Target, the fluoride-specific ion channel FluC from Oceanobacillus: MFFVGAGGAVGALLRYIISEYMKPLKAEKGIIFPVATWIINVSGSLLLGVLYGLDLPFELWLLLGVGFCGGYTTFSTFGKEVIDLLLDNKWLAAFWYISTSALLSIAAAWAGIHSVFIFS

Starting design, an 81-residue minibinder: QKGKVLAESQQEDAVDSVTEIAKEYGNEKAGKKAAKEIDKVMNDFIKNSSDEELVIYSHPIAKVASAFFLAKEFLKDKASQ

The site is a largely helical, hydrophobic face of FluC. Binder helix 1 runs from target Phe58 and Trp61, past Phe75 and Ser76, to Lys80 and Asp84. Binder helix 3 also meets target Trp61 and Phe75, along with Tyr52, Ile83, Trp91 and the stretch from Ser101 to Ile113. All structures and mutational effects described here come from computation, not experiment.

## Trial 1: position 9

With p.Ser9Phe, predicted affinity is essentially unchanged. Ser9, in binder helix 1, only grazes target Val66, whereas the phenyl ring lies against Met1, Val4 and Val66. This extra hydrophobic contact brings no evident benefit, and the starting design remains the current lead.

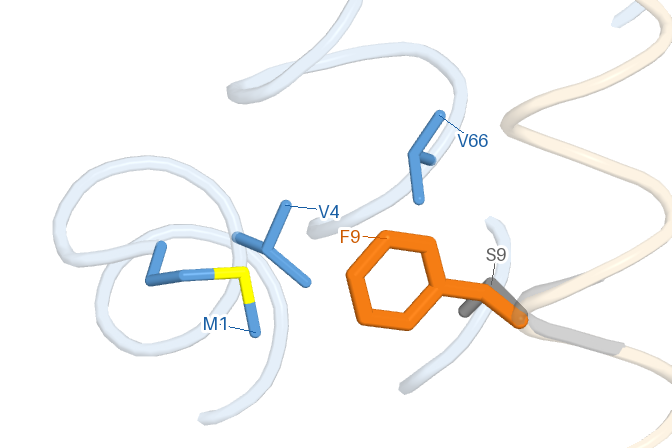
The p.Ser9Phe site, with the old side chain gray, the new one orange, and target Met1, Val4 and Val66 blue. Each close-up shows one of several predicted models, with close polar atoms joined by dashes; the description keeps to bonds found in a majority of the models.

## Trial 2: position 75

The mutation p.Leu75Tyr leaves predicted affinity about level and is not retained. Binder Leu75, in helix 3, rests on target Trp91. Tyrosine keeps that contact, reaches target Leu86 and hydrogen-bonds to its backbone, although the new bond may only offset the cost of taking a hydroxyl out of water.

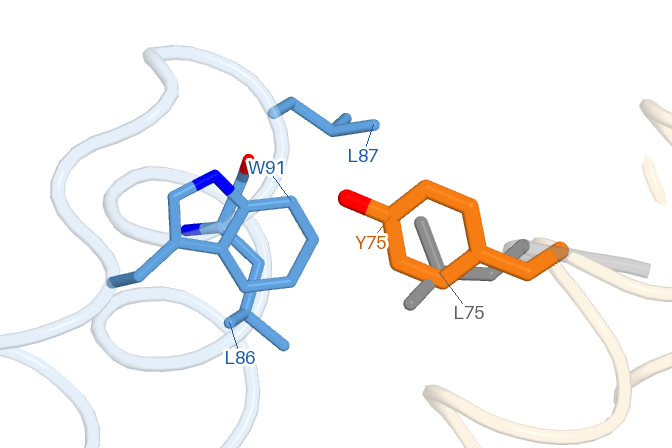
Mutation p.Leu75Tyr beside target Leu86, Leu87 and Trp91.

## Trial 3: position 62

The calculation neither favors nor disfavors p.Ala62Phe, and alanine stays. Both side chains contact target Phe75 from helix 3. Elsewhere, gains and losses may cancel: binder His59 acquires a hydrogen bond to target Thr73, for example, while binder Lys63 loses one to the backbone of target Ser101.

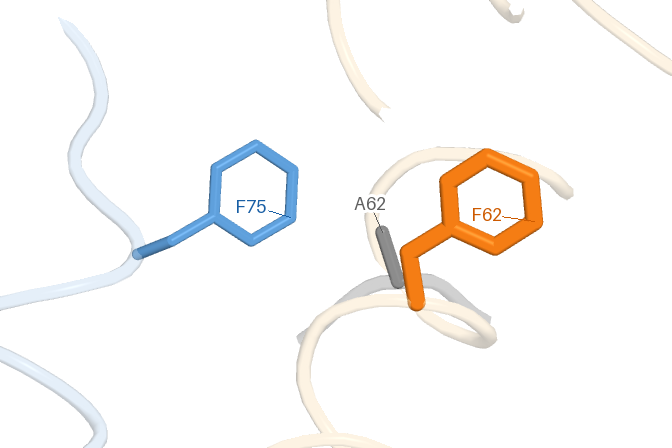
Mutation p.Ala62Phe beside target Phe75.

## Trial 4: position 6

Predicted affinity rises with p.Leu6Thr, which becomes the current lead. In helix 1, leucine contacts target Leu48, Trp61 and Val66; threonine keeps Leu48 and hydrogen-bonds to Trp61. Binder Val55 now reaches target Leu48, and binder His59 meets target Asn41 and bonds to Thr73. A smaller, β-branched side chain may let both helices settle more closely on the target.

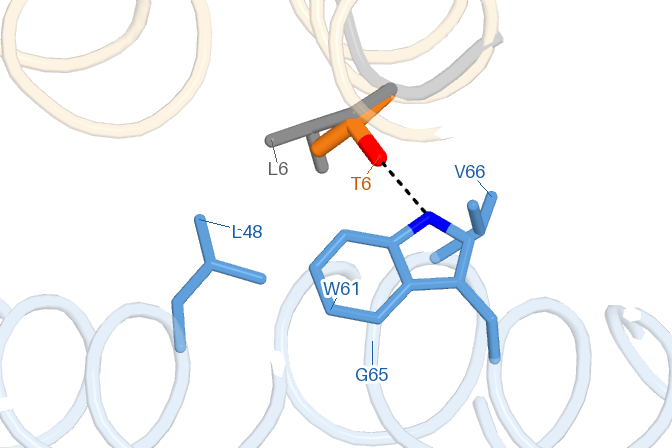
Mutation p.Leu6Thr among target Leu48, Trp61, Gly65 and Val66.

## Trial 5: position 59

The p.His59Gln variant is predicted to bind more weakly and is discarded. From helix 3, histidine lies against target Asn41, Thr73 and Phe75 and hydrogen-bonds to Thr73. Glutamine still touches Thr73 but bonds to Ser45 instead, and binder Lys63 loses its bonds to target Ser101. The flat imidazole seems better suited to this mixed polar and aromatic patch.

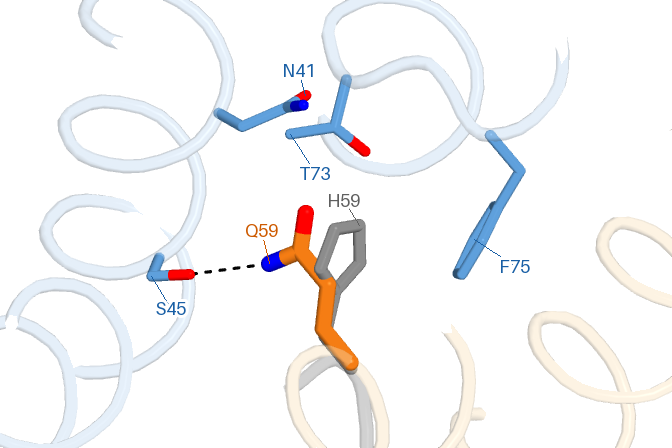
Mutation p.His59Gln among target Asn41, Ser45, Thr73 and Phe75.

## Trial 6: position 17

For p.Ser17Met, predicted affinity is lower, so serine is kept. This helix 1 residue contacts target Phe75 and Ser76 and hydrogen-bonds to the Ser76 backbone. Methionine extends to target Gly79 but forfeits the bond, and binder His59 loses its own to target Thr73. A small hydroxyl-bearing side chain appears more useful here than additional nonpolar surface.

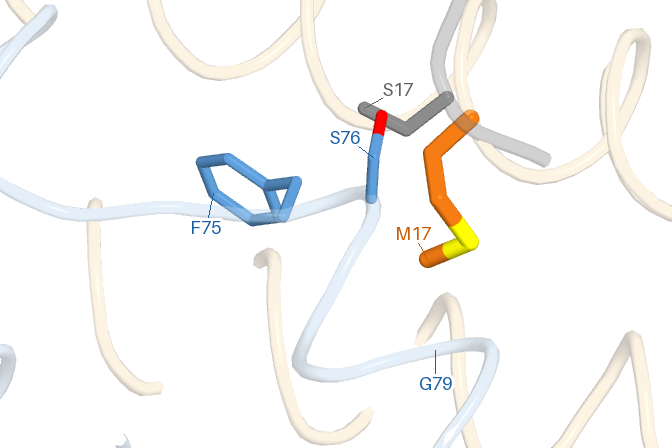
Mutation p.Ser17Met beside target Phe75, Ser76 and Gly79.

## Trial 7: position 63

The calculation disfavors p.Lys63Arg, which is dropped. Lys63, in binder helix 3, runs along target Phe75 and Phe78 and hydrogen-bonds to Ser101 and Ser105. Arginine preserves the aromatic contacts but bonds to Asn41 in place of the serines. Since the charge is conserved, the reach and compact tip of lysine probably account for the preference.

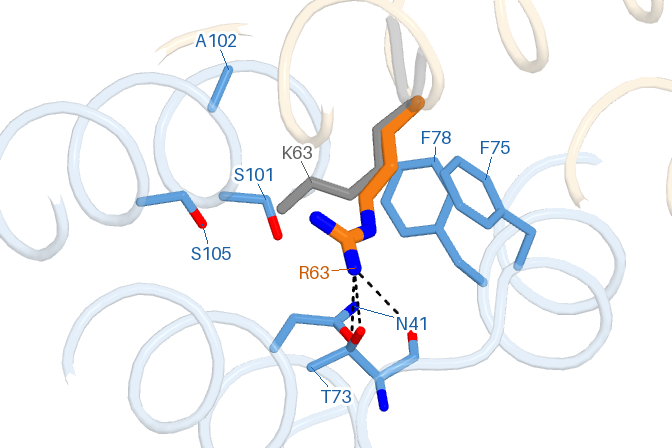
Mutation p.Lys63Arg among target Asn41, Phe75, Phe78, Ser101 and Ser105.

## Trial 8: position 64

Predicted affinity falls with p.Val64Phe, and the current lead stands. Valine in helix 3 lies only just within reach of target Ile98 and Ala102, while phenylalanine rests against Ile98. The contacts do not explain the decline, though the ring may be awkward to accommodate.

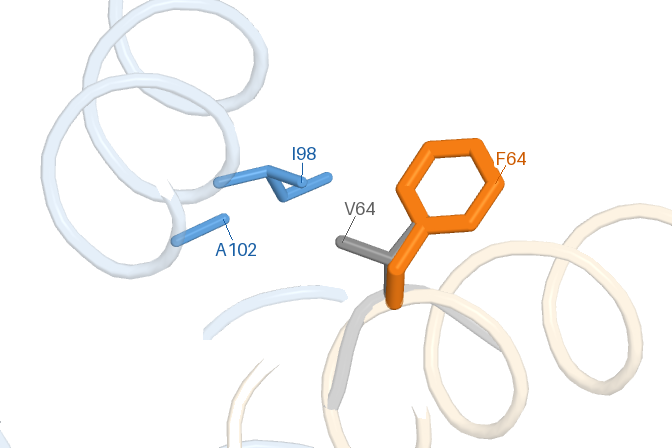
Mutation p.Val64Phe beside target Ile98 and Ala102.

## Trial 9: position 14

A binder carrying p.Ala14Arg is predicted to bind more weakly and is set aside. Either residue touches target Phe75 from helix 1. With arginine, however, binder Asp13 and Ser17 lose contact with that ring, and Ser17 no longer bonds to target Ser76. The long, charged side chain probably disturbs a close fit that alanine permits.

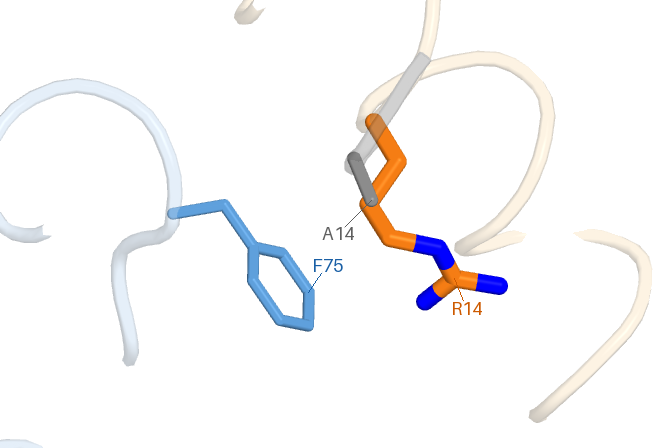
Mutation p.Ala14Arg beside target Phe75.

## Trial 10: position 5

With p.Val5Asp, predicted affinity is lower, and valine is retained. Val5, in binder helix 1, sits against target Phe58, whereas aspartate merely brushes Phe58, Trp61 and Val66. Binder Lys2 also loses target Phe58, and binder Thr6 and Val55 lose interactions with target Trp61. A carboxylate is likely a poor match for this hydrophobic patch.

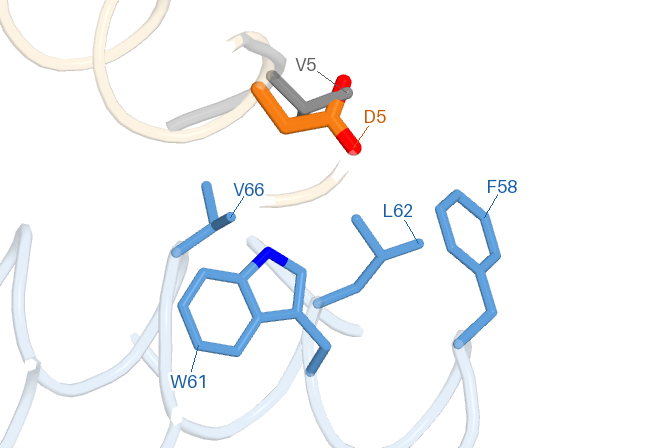
Mutation p.Val5Asp near target Phe58, Trp61, Leu62 and Val66.

## Trial 11: position 64

Predicted affinity hardly moves with p.Val64Ala, which is not adopted. Alanine gives up the marginal contacts of valine with target Ile98 and Ala102 and makes no lasting ones of its own. Together with trial 8, this suggests that the position contributes little and tolerates trimming better than enlargement.

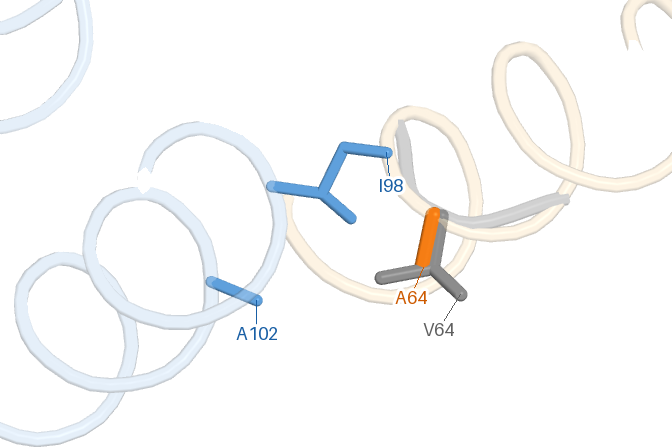
Mutation p.Val64Ala near target Ile98 and Ala102.

## Trial 12: position 66

The p.Ser66Ile variant is predicted to bind more tightly and takes over as the current lead, with Thr6 retained. Serine at this helix 3 position has no persistent target contact, but isoleucine reaches target Phe75. Its branched hydrocarbon probably helps bury an aromatic ring already bordered by both binder helices.

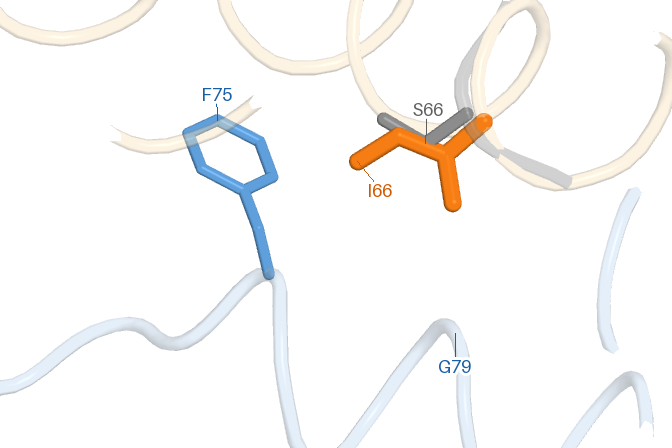
Mutation p.Ser66Ile beside target Phe75 and Gly79.

## Trial 13: position 59

Introduced into the Ile66-containing lead, p.His59Gln is disfavored by the calculation and is rejected. Glutamine again trades the hydrogen bond to target Thr73 for one to Ser45, this time keeping Phe75 but leaving Asn41 and Thr73. Binder Lys63 again loses a bond to target Ser101, suggesting that histidine helps position this neighbor.

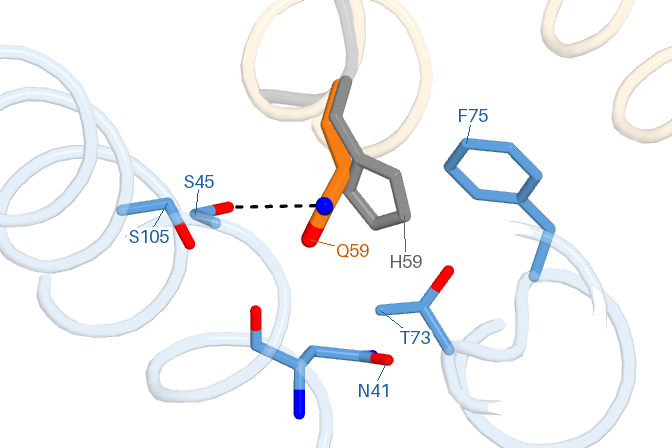
Mutation p.His59Gln among target Asn41, Ser45, Thr73, Phe75 and Ser105.

## Trial 14: position 70

The mutation p.Leu70Met makes little difference to predicted affinity, so leucine remains. Both side chains contact target Ile83 from helix 3, and methionine adds Gly79. Binder Leu75 and Lys78 also pick up target Leu86 and Leu87, respectively. Either flexible hydrophobic side chain seems adequate here.

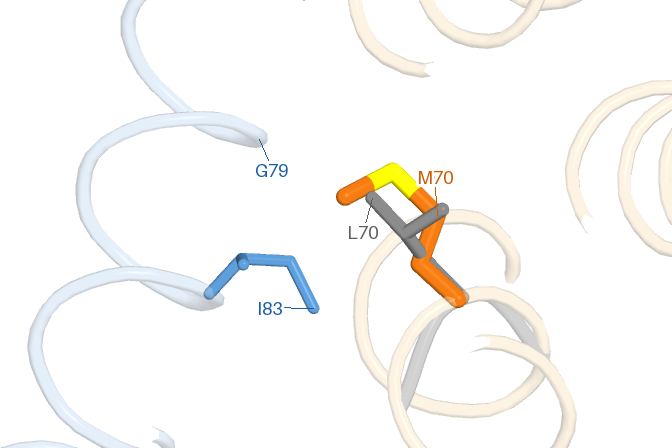
Mutation p.Leu70Met beside target Gly79 and Ile83.

## Trial 15: position 55

Predicted affinity falls sharply with p.Val55Tyr, which is discarded. Valine in helix 3 nestles among target Leu48, Tyr52 and Trp61. Tyrosine keeps these partners and adds hydrogen bonds to Trp61 and the Leu48 backbone, but binder Lys2 and Thr6 lose their bonds to Trp61, and Lys2 loses target Tyr52. The large ring probably displaces the start of helix 1.

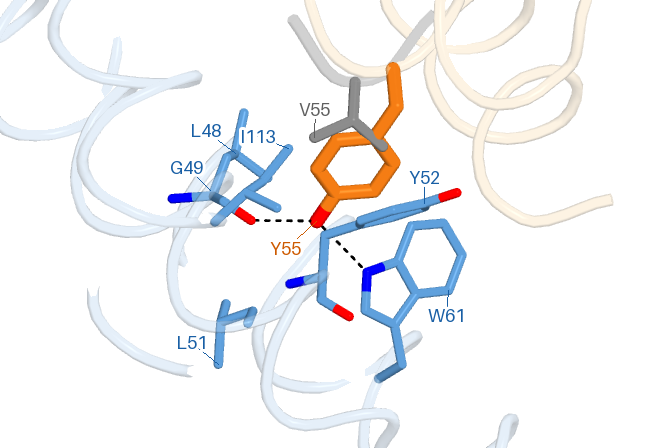
Mutation p.Val55Tyr among target Leu48, Tyr52 and Trp61.

## Trial 16: position 6

For p.Thr6Val, predicted affinity is about the same, and threonine stays. Valine has a similar shape but no hydroxyl, so it contacts target Leu48, Trp61 and Val66 without the hydrogen bond to Trp61. The gain in trial 4 therefore seems more likely to reflect size and branching than that bond.

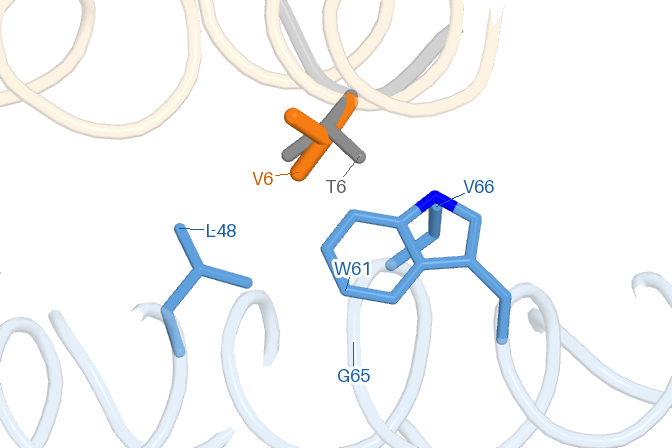
Mutation p.Thr6Val among target Leu48, Trp61, Gly65 and Val66.

## Trial 17: position 60

The calculation is indifferent to p.Pro60Gly, which is not carried forward. Proline in helix 3 lies on target Ala102, Ser105 and Ile106; glycine only skims Ala102 and Ile106. Binder Ile56 loses target Ile106 and Ala109, while binder Lys63 and Ala67 gain contacts with target Ser101 and Phe78, respectively, perhaps in compensation.

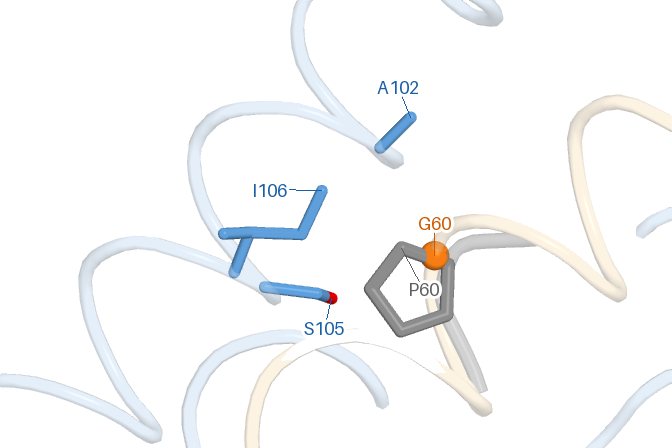
Mutation p.Pro60Gly beside target Ala102, Ser105 and Ile106.

## Trial 18: position 9

With p.Ser9Val, predicted affinity holds steady, and the current lead is unchanged. Valine turns the glancing contact of serine with target Val66 into a firmer one. As in trial 1, added hydrophobic surface at this position appears to offer little.

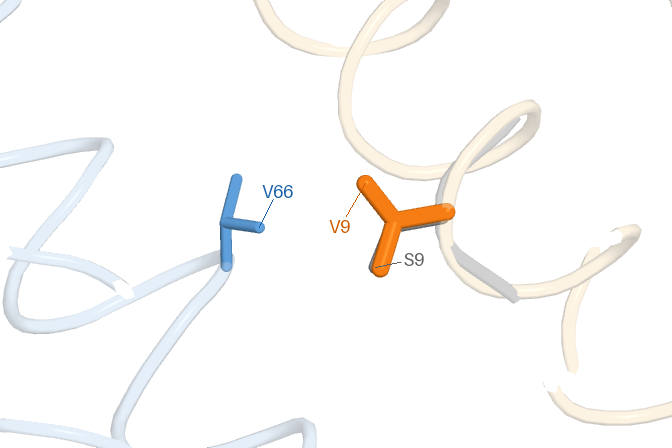
Mutation p.Ser9Val beside target Val66.

## Trial 19: position 17

The p.Ser17Pro variant is predicted to bind more weakly and is not kept. Proline touches target Ser76 but loses both Phe75 and the hydrogen bond to the Ser76 backbone, and it may also distort helix 1. Methionine lacks the same bond, which supports a role for the serine hydroxyl.

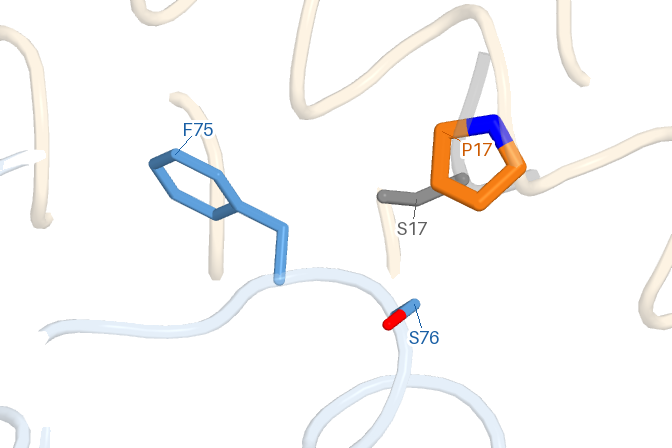
Mutation p.Ser17Pro beside target Phe75 and Ser76.

## Final design

The best design is p.Leu6Thr/p.Ser66Ile. Its predicted affinity is much higher than that of the starting design, and its interface is modelled with confidence.

Final sequence: QKGKVTAESQQEDAVDSVTEIAKEYGNEKAGKKAAKEIDKVMNDFIKNSSDEELVIYSHPIAKVAIAFFLAKEFLKDKASQ

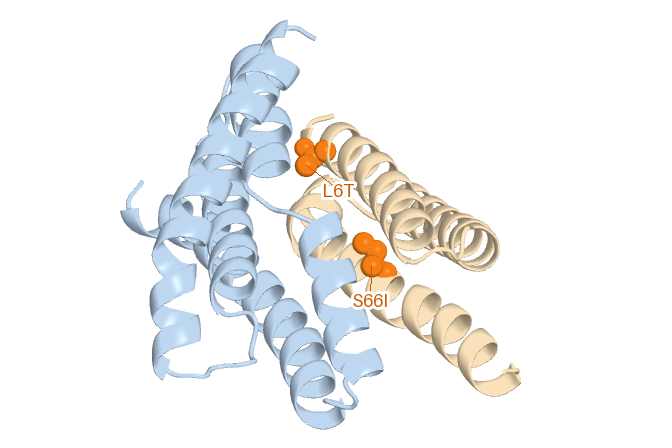
The final complex, with the target pale blue, the binder pale orange and the side chains that differ from the start as orange spheres.

The predictions favor close enclosure of target Phe75, with a small residue at binder position 14 and a hydrophobic one such as isoleucine at 66. Around target Leu48, Tyr52, Phe58 and Trp61, they favor compact, branched, uncharged side chains: valine at binder positions 5 and 55, and threonine or valine at 6. The preferred polar contacts join binder Ser17 to the target Ser76 backbone, binder His59 to target Thr73, and binder Lys63 to target Ser101 and Ser105. Salt bridges from binder Lys2 and Glu24 to target Asp55 and Lys80, respectively, persist in the model but are untested.

Binder positions 9, 60, 62, 70 and 75 tolerate the substitutions tried without predicted gain. The calculation disfavors bulk at positions 14, 64 and especially 55, a negative charge at 5, and the tested replacements of Ser17, His59 and Lys63, even those that offer a new hydrogen bond.